Target, the Rho-GAP domain of Rho GTPase-activating protein gacF from Dictyostelium discoideum: EPISQSTEDYTDIPRIIKMSVEYLFEKCLLVPGIFRESANAMELQRLSQLFEKGGDIDLSEYTDPHCIGGLLKLYFREKPIPIFPYDLHKRIYSVLNEEDSNIKVKSLLESGLGKGQFLILRYLFELLNAVSINCNVNFMNYQNLAICFAPSLIQSFDLSCYDVIERLIENYHSIF

Starting design, a minibinder of 66 residues: MRERVRAALLSEGIVLDADVERNVDNVVEILSAASLSDDEAVVEHRFTDEMIESMLAYYQRQRERQ

The two are predicted to dock like this:
């Protein structure tokens, strides 16, 4: 656990990501349609603006999981440069059908991402994997989650984006 | 679903050139292959809406970069 004990893993994660992922992990793994169902657009923008202003925000009694799920997707969708580099996803795609593909994917992620990008994505994909494990209750398997997240993470609609994101969700424990 | 995606893009002033149509084709292919669990018509509608929002955001950024 030496890597998991590094304090750098969590001190570089933006507050909006940390708080949203923690909320979703603690309260929302069994919520039907999480990440698929729409949030109220005005409430979503209101929460997004509160996080941008940097004030005190307390989600402990917040009751709309779809708004928090939407907030997470909005964060990645609005990045001027995608959190998941397009060229990196192409390199990962090229090895998906090779022998030892998960080892190669892990290596490409470790060399192709900045440290902060890696920490954010590891935290996100841990959540997405946990959601997919509960798909018999929440109806969101790894393919459905990739549909929701690939365009936001990579900011591309190439078919390869979905295959890459699916692999990272399904094989989280081997790759991250 | 194709016509719904195309209509949404057109209604927001996006020109359906060859690159846009390729992205529409990809979206339709992925949504058609998606594994659905309950009311497939409702789930398909919701995934199509999600993809439309993503495409609109993408093309808005492209225009702002000019």
């Amino acid at each position: 656990e030496p890597i998991s004990q590094s304090t750098e893993d969590y001190t570089d994660i933006p507050r909006i990501i940390k708080m949203s992922v923690e909320y979703l992990f603690e309260k929302c793994l069994l919520v039907p349609g999480i990440f698929r169902e729409s949030a109220n657009a005005m409430e979503l923008q209101r929460l997004s603006q509160l996080f941008e202003k940097g004030g005190d925000i307390d989600l402990s009694e917040y009751t709309d999981p779809h708004c928090i799920g939407g907030l997470l997707k909005l964060y990645f969708r609005e990045k001027p440069i995608p959190i998941f580099p397009y060229d990196l996803h192409k390199r990962i795609y090229s090895v998906l059908n090779e022998e030892d593909s998960n080892i190669k994917v892990k290596s490409l992620l470790e060399s192709g991402l900045g440290k902060g990008q890696f920490l954010i994505l590891r935290y996100l994909f841990e959540l997405l994997n946990a959601v997919s494990i509960n798909c018999n209750v929440n109806f969101m398997n790894y393919q459905n989650l990739a549909i929701c997240f690939a365009p936001s993470l990579i900011q591309s609609f190439d078919l390869s984006c979905y295959d890459v994101i699916e692999r990272l969700i399904e094989n989280y424990h081997s790759i991250f | 679903m194709r016509e719904r995606v195309r209509a949404a893009l057109l209604s927001e002033g996006i020109v359906l050139d060859a690159d846009v149509e390729r992205n529409v084709d990809n979206v339709v292919e992925i949504l058609s292959a998606a594994s659905l669990s309950d009311d497939e018509a409702v789930v398909e509608h919701r995934f199509t809406d999600e993809m439309i929002e993503s495409m609109l955001a993408y093309y808005q950024r492209q225009r702002e970069r000019q």

The target's site combines a nonpolar patch (I147, P151, F157, L159, Y162) with charged side chains (R36, E37, K73, R77). The binder meets it with helices 2 and 3 and the loop between them. Nothing here comes from a binding experiment; every structure and outcome is computed.

In the first trial, would the binder's I30→K, A33→M, M55→R variant bind weaker or stronger than the starting design?

Prediction: Much weaker, most likely, with no reliable placement on the target. Originally, I30 in helix 2 rests against target I147, L159 and Y162, A33 grazes target Q143, and M55 in helix 3 meets target F157. Putting charges against a nonpolar patch is plausibly costly, though no single replacement can be blamed. The start remains the running best.

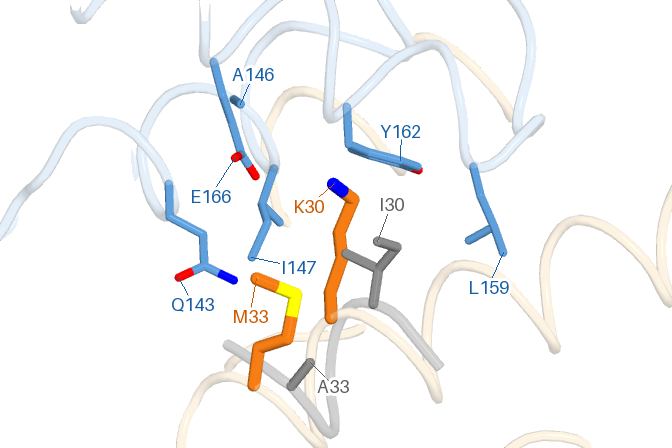
I30→K and A33→M overlaid on the earlier pose near target Q143, I147 and Y162, with old side chains gray, new ones orange and target residues blue. Here and below, any dashes link polar atoms that lie close in one sampled model; the text goes by what most predictions agree on, which may be fewer bonds.

Should the R46→I, F47→V, M55→W variant be considered a downgrade from the running best?

Prediction: Yes, a large downgrade, with no trustworthy bound structure. These helix 3 replacements remove R46's salt bridge to target E37, shrink the side chain lying against target R36, M140, N144, I147 and C148, and add bulk beside target F157. Lost packing or crowding could be responsible. None is kept.

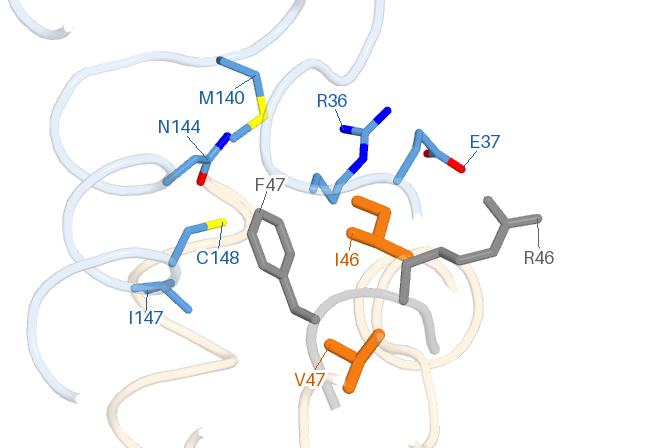
F47→V and R46→I overlaid on the earlier pose near target R36, E37 and I147.

Does the E29→I, A33→V, V43→R variant bind less or more avidly than the running best?

Prediction: About equally avidly. In helix 2, I29 settles against target L159, which E29 only brushed, while V33 makes no lasting contact. In helix 3, R43 loses valine's contact with target R36, perhaps through charge repulsion. Binder R61 also loses its hydrogen bond to target Q155. Gains and losses may cancel, and the start is retained.

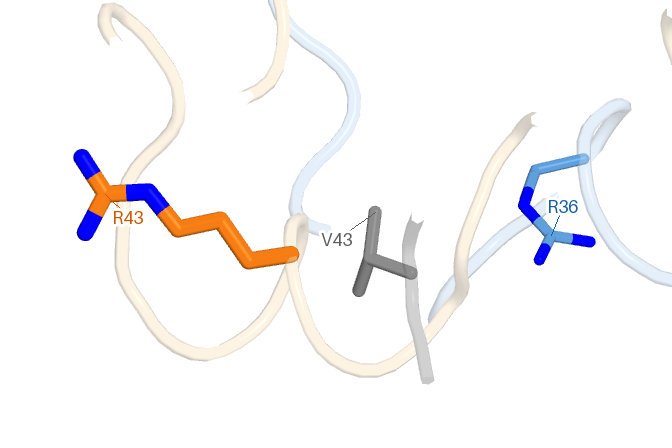
V43→R beside target R36.

How do R46→A and E50→D rate as modifications to binding?

Prediction: Beneficial, most likely. In helix 3, A46 gives up the salt bridge to target E37 but still touches target R36. The shorter D50 pairs with both target K73 and R77, where E50 paired only with K73. Binder S54 gains a hydrogen bond to target R77, while binder I30 loses target L159. Aspartate may fit this basic patch better, or removing a positive charge beside target R36 may help. Both replacements carry forward.

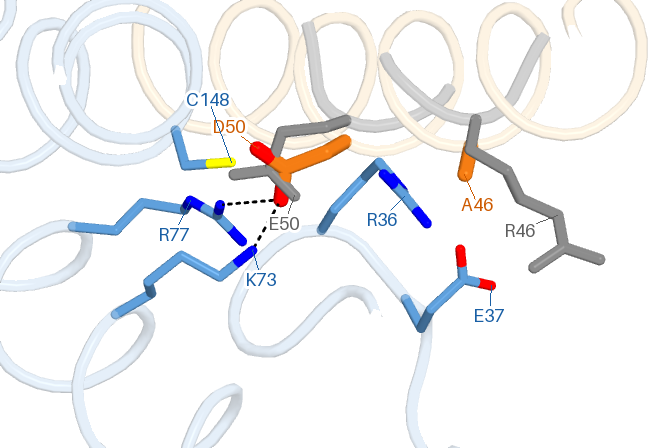
E50→D and R46→A with target R36, E37, K73 and R77.

Briefly: S35→A, V43→A, F47→L and binding?

Prediction: Together they improve it, and all are kept. The backbone hydrogen bond from binder loop position 35 moves from target N144 to N141. In helix 3, A43 only skims target R36, and L47 retains just target R36 and I147 from phenylalanine's broader footprint. Meanwhile binder D38 gains a salt bridge to target R36 and contact with target F139, and binder E53 reaches target R77. The smaller side chains may let the loop seat better.

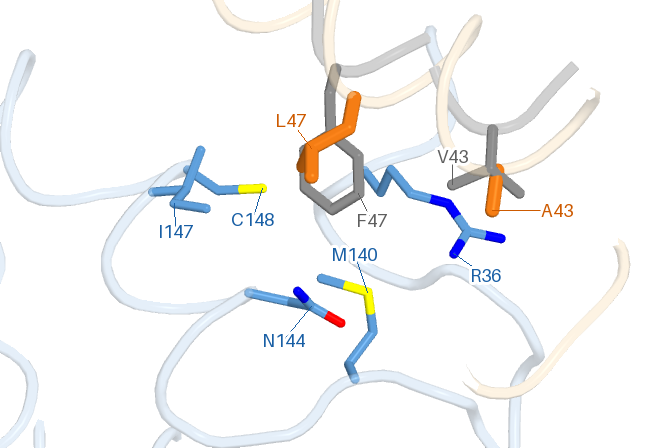
F47→L and V43→A with target R36, N144 and I147.

If N23→F, A33→H and S54→D were made, would the result be a stronger or weaker binder?

Prediction: Much weaker, and its position is uncertain. In the running best, N23 in helix 2 touches target F157, S54 in helix 3 sits against target P151 and F157, and A33 has no stable partner. A bulky ring or a buried charge could disrupt this nonpolar contact. The replacements are dropped.

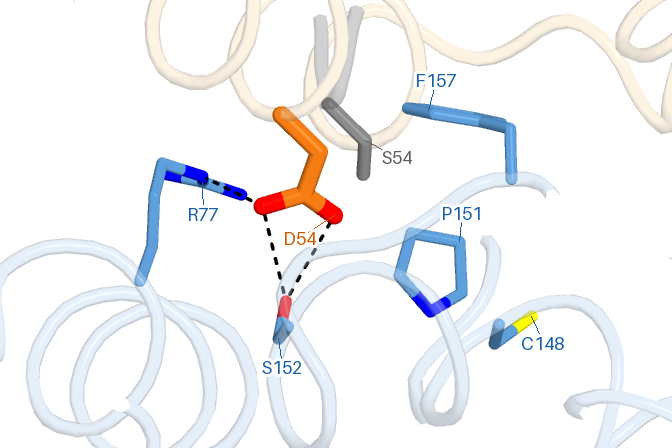
S54→D among target R77, P151 and F157.

Would the A35→T variant bind weaker than the running best, or stronger?

Prediction: Probably neither; roughly equal. The loop backbone hydrogen-bonds to target Q143 and N144 instead of N141. Serine, alanine and threonine all interact through the backbone here, which may explain the tolerance. A35 stays.

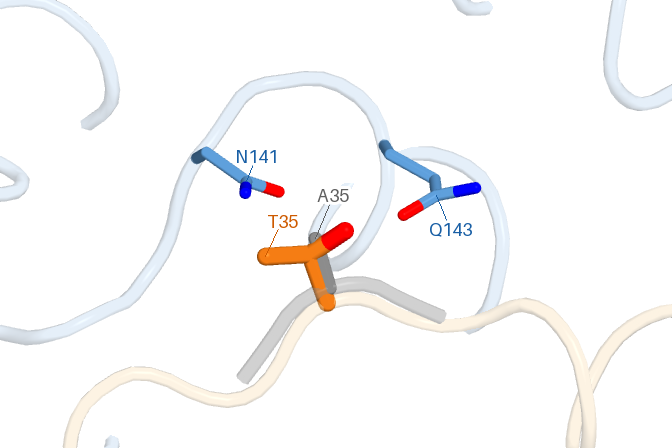
A35→T beside target N141 and Q143.

Should the L31→D, A43→M, M55→R variant count as a downgrade?

Prediction: Yes, a severe one, leaving no dependable complex. Beforehand, L31 in helix 2 grazes target I147, A43 grazes target R36, and M55 leans on target F157. Aspartate may unsettle the binder's own packing, and arginine again replaces a nonpolar contact with a charge. Nothing carries forward.

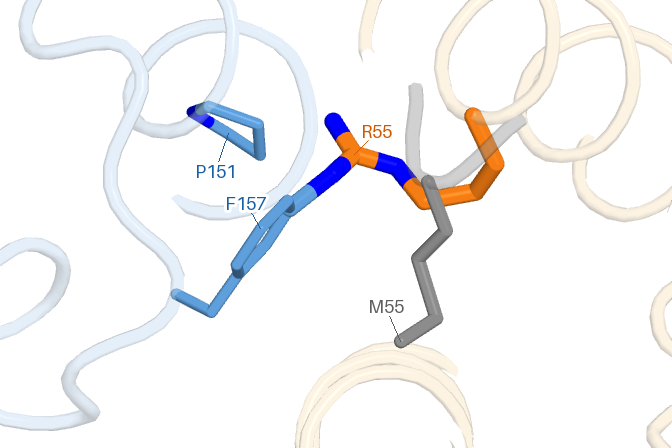
M55→R beside target P151 and F157.

Does the A33→Q, L36→T, M55→F variant bind less or more avidly?

Prediction: Far less avidly, with no convincing docking, so it is discarded. In the running best, A33 has no lasting contact and the binder's loop residue L36 only brushes target N144. That makes M55, against target F157, the natural suspect: a rigid ring may not fit where flexible methionine does. This trial does not isolate it, however.

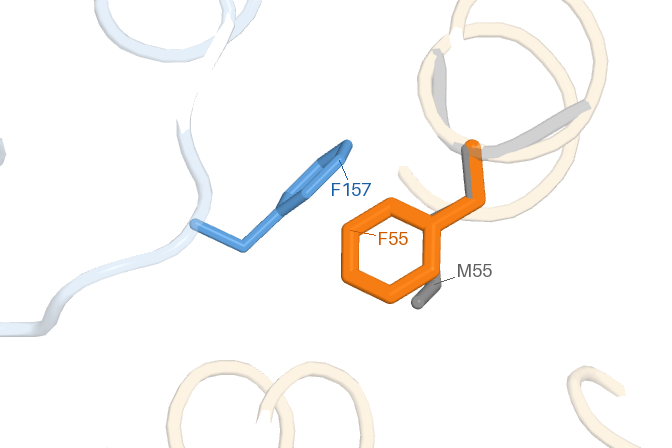
M55→F overlaid on the earlier pose beside target F157.

How would you rate L31→W with D50→E?

Prediction: Very harmful, most likely. The binder adopts a different pose. Where L31 skimmed target I147, W31 lies against target P151, Q155 and F157. E50 meets target F157 in place of D50's salt bridge to target K73. Glutamate was compatible with the starting pose, so the bulky tryptophan seems the likelier cause. Neither is kept.

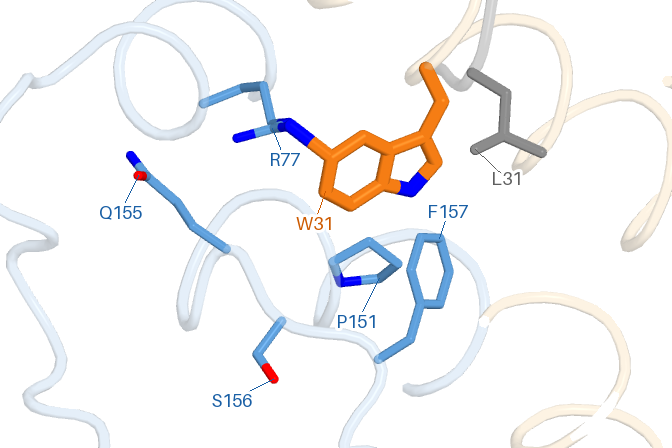
L31→W near target P151, Q155 and F157, with the old binder overlaid on the new pose.

Briefly: D38→Y, A57→E and binding?

Prediction: They impair it greatly, and no clear binding mode emerges. Loop residue D38 touches target F139 and forms a salt bridge with target R36, which tyrosine cannot reproduce. A57 in helix 3 touches target R77; glutamate might pair with that arginine but could also repel target E78. The effects cannot be separated, and both replacements are dropped.

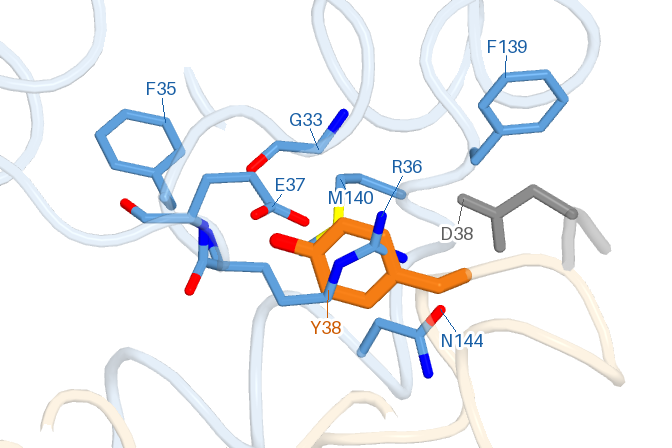
D38→Y overlaid on the earlier pose near target R36 and F139.

If S37→G and A57→F were made, would you call the result stronger or weaker?

Prediction: Neither; comparable to before. G37 loses serine's faint loop contacts with target C135 and F139. F57 extends beyond target R77 to L74 and E78, so there seems to be room for a ring, but the pair brings no net gain. The running best is unchanged.

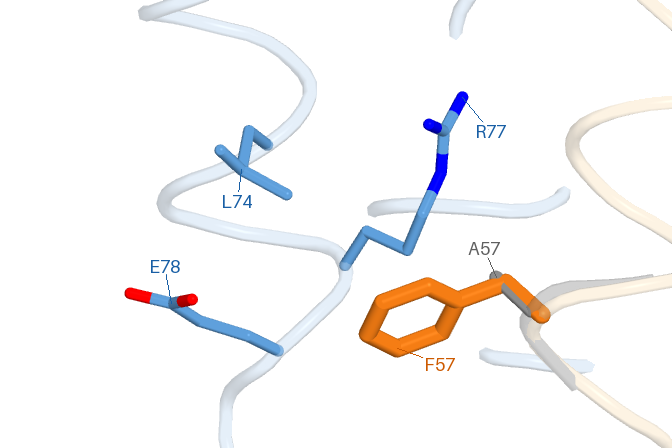
A57→F with target L74, R77 and E78.

Would the N23→W, R61→E variant bind weaker or stronger?

Prediction: Far weaker, most likely, without a credible placement. Tryptophan may crowd target F157, which N23 touches. R61 in helix 3 donates hydrogen bonds to the backbone of target R77 and E78, whereas glutamate cannot, and would bring a like charge near target E78. Both are set aside.

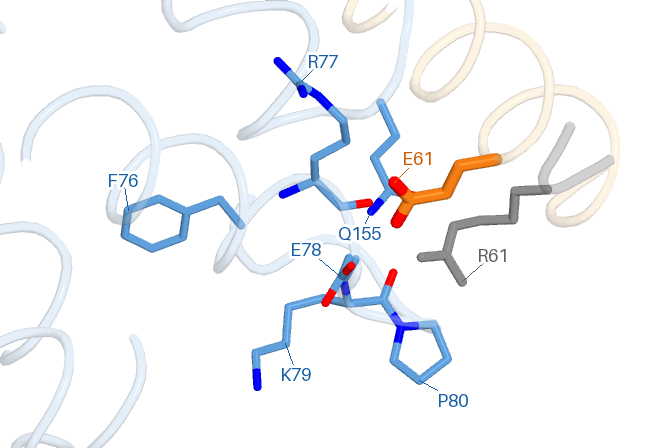
R61→E overlaid on the earlier pose near target R77, E78 and Q155.

Should the I30→V variant be considered a downgrade?

Prediction: No, an upgrade, and it becomes the running best. V30 meets target I147 and Y162 just as isoleucine did. Binder E29 gains contact with target L159 and binder A43 with target R36, while binder L47 loses target I147 and binder E53 loses target R77. A smaller nonpolar side chain may let helix 2 settle better, though the contacts do not clearly explain the gain.

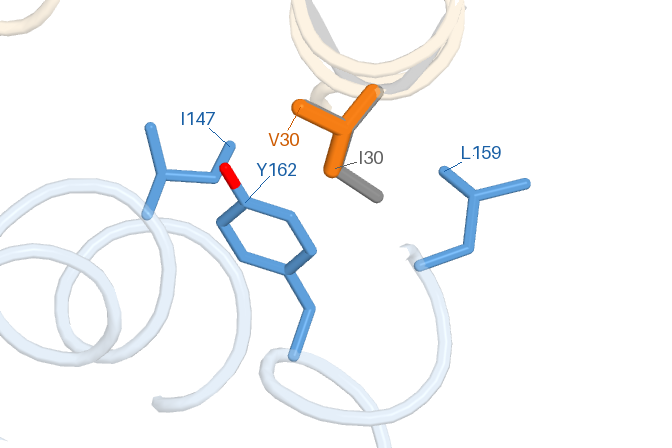
I30→V with target I147, L159 and Y162.

Does the L47→R, M51→I variant bind less or more avidly?

Prediction: Much less avidly, with the complex left uncertain. In helix 3, L47 rests on target R36, which another arginine could repel. M51 reaches among target P151, F157 and Y162, where branched isoleucine may fit poorly. Neither is kept.

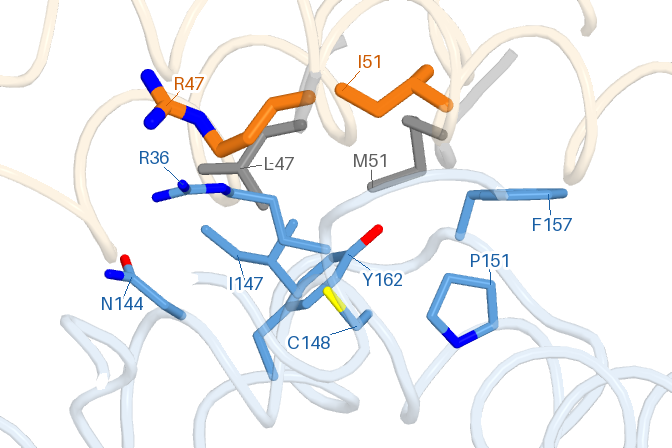
M51→I and L47→R overlaid on the earlier pose near target R36, P151, F157 and Y162.

Which design is best overall?

The one carrying I30→V, S35→A, V43→A, R46→A, F47→L and E50→D. It is predicted to be far better than the start, with a confidently modelled interface.

Final design: MRERVRAALLSEGIVLDADVERNVDNVVEVLSAAALSDDEAVAEHALTDDMIESMLAYYQRQRERQ

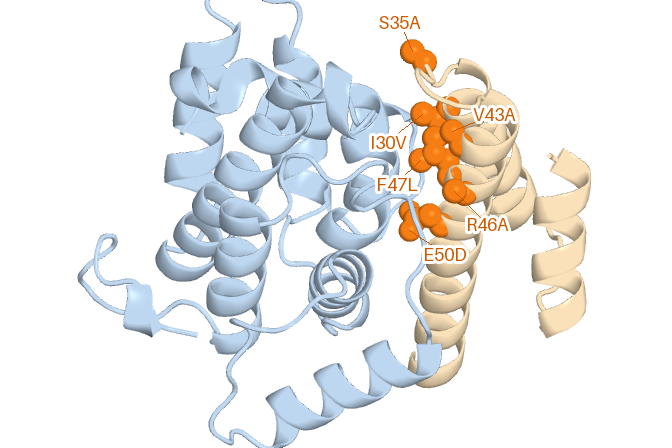
The final complex, with the target pale blue, the binder pale orange and side chains that differ from the start as orange spheres.

What does this target want from a binder?

The predictions favor uncharged side chains around target F157, supplied by binder N23, V27, M51, S54, M55 and Y58, with N26 hydrogen-bonding to that residue's backbone. Against target I147 and Y162 they prefer valine to isoleucine at binder position 30, the only gain traced to a single replacement.

They also favor acids facing basic residues, binder D38 at target R36 and binder D50 at target K73, with modest nonpolar side chains at binder positions 43, 46 and 47. Binder R61 and R65 hydrogen-bond to the target backbone. Binder position 35 accepts alanine or threonine, and 57 appears to accept alanine or phenylalanine.

The warnings come from combined replacements and are less certain individually. The predictions disfavor new charges at binder positions 30, 31, 47, 54 and 55, large rings at 23, 31 and 55, branching at 51, and giving up D38 or R61.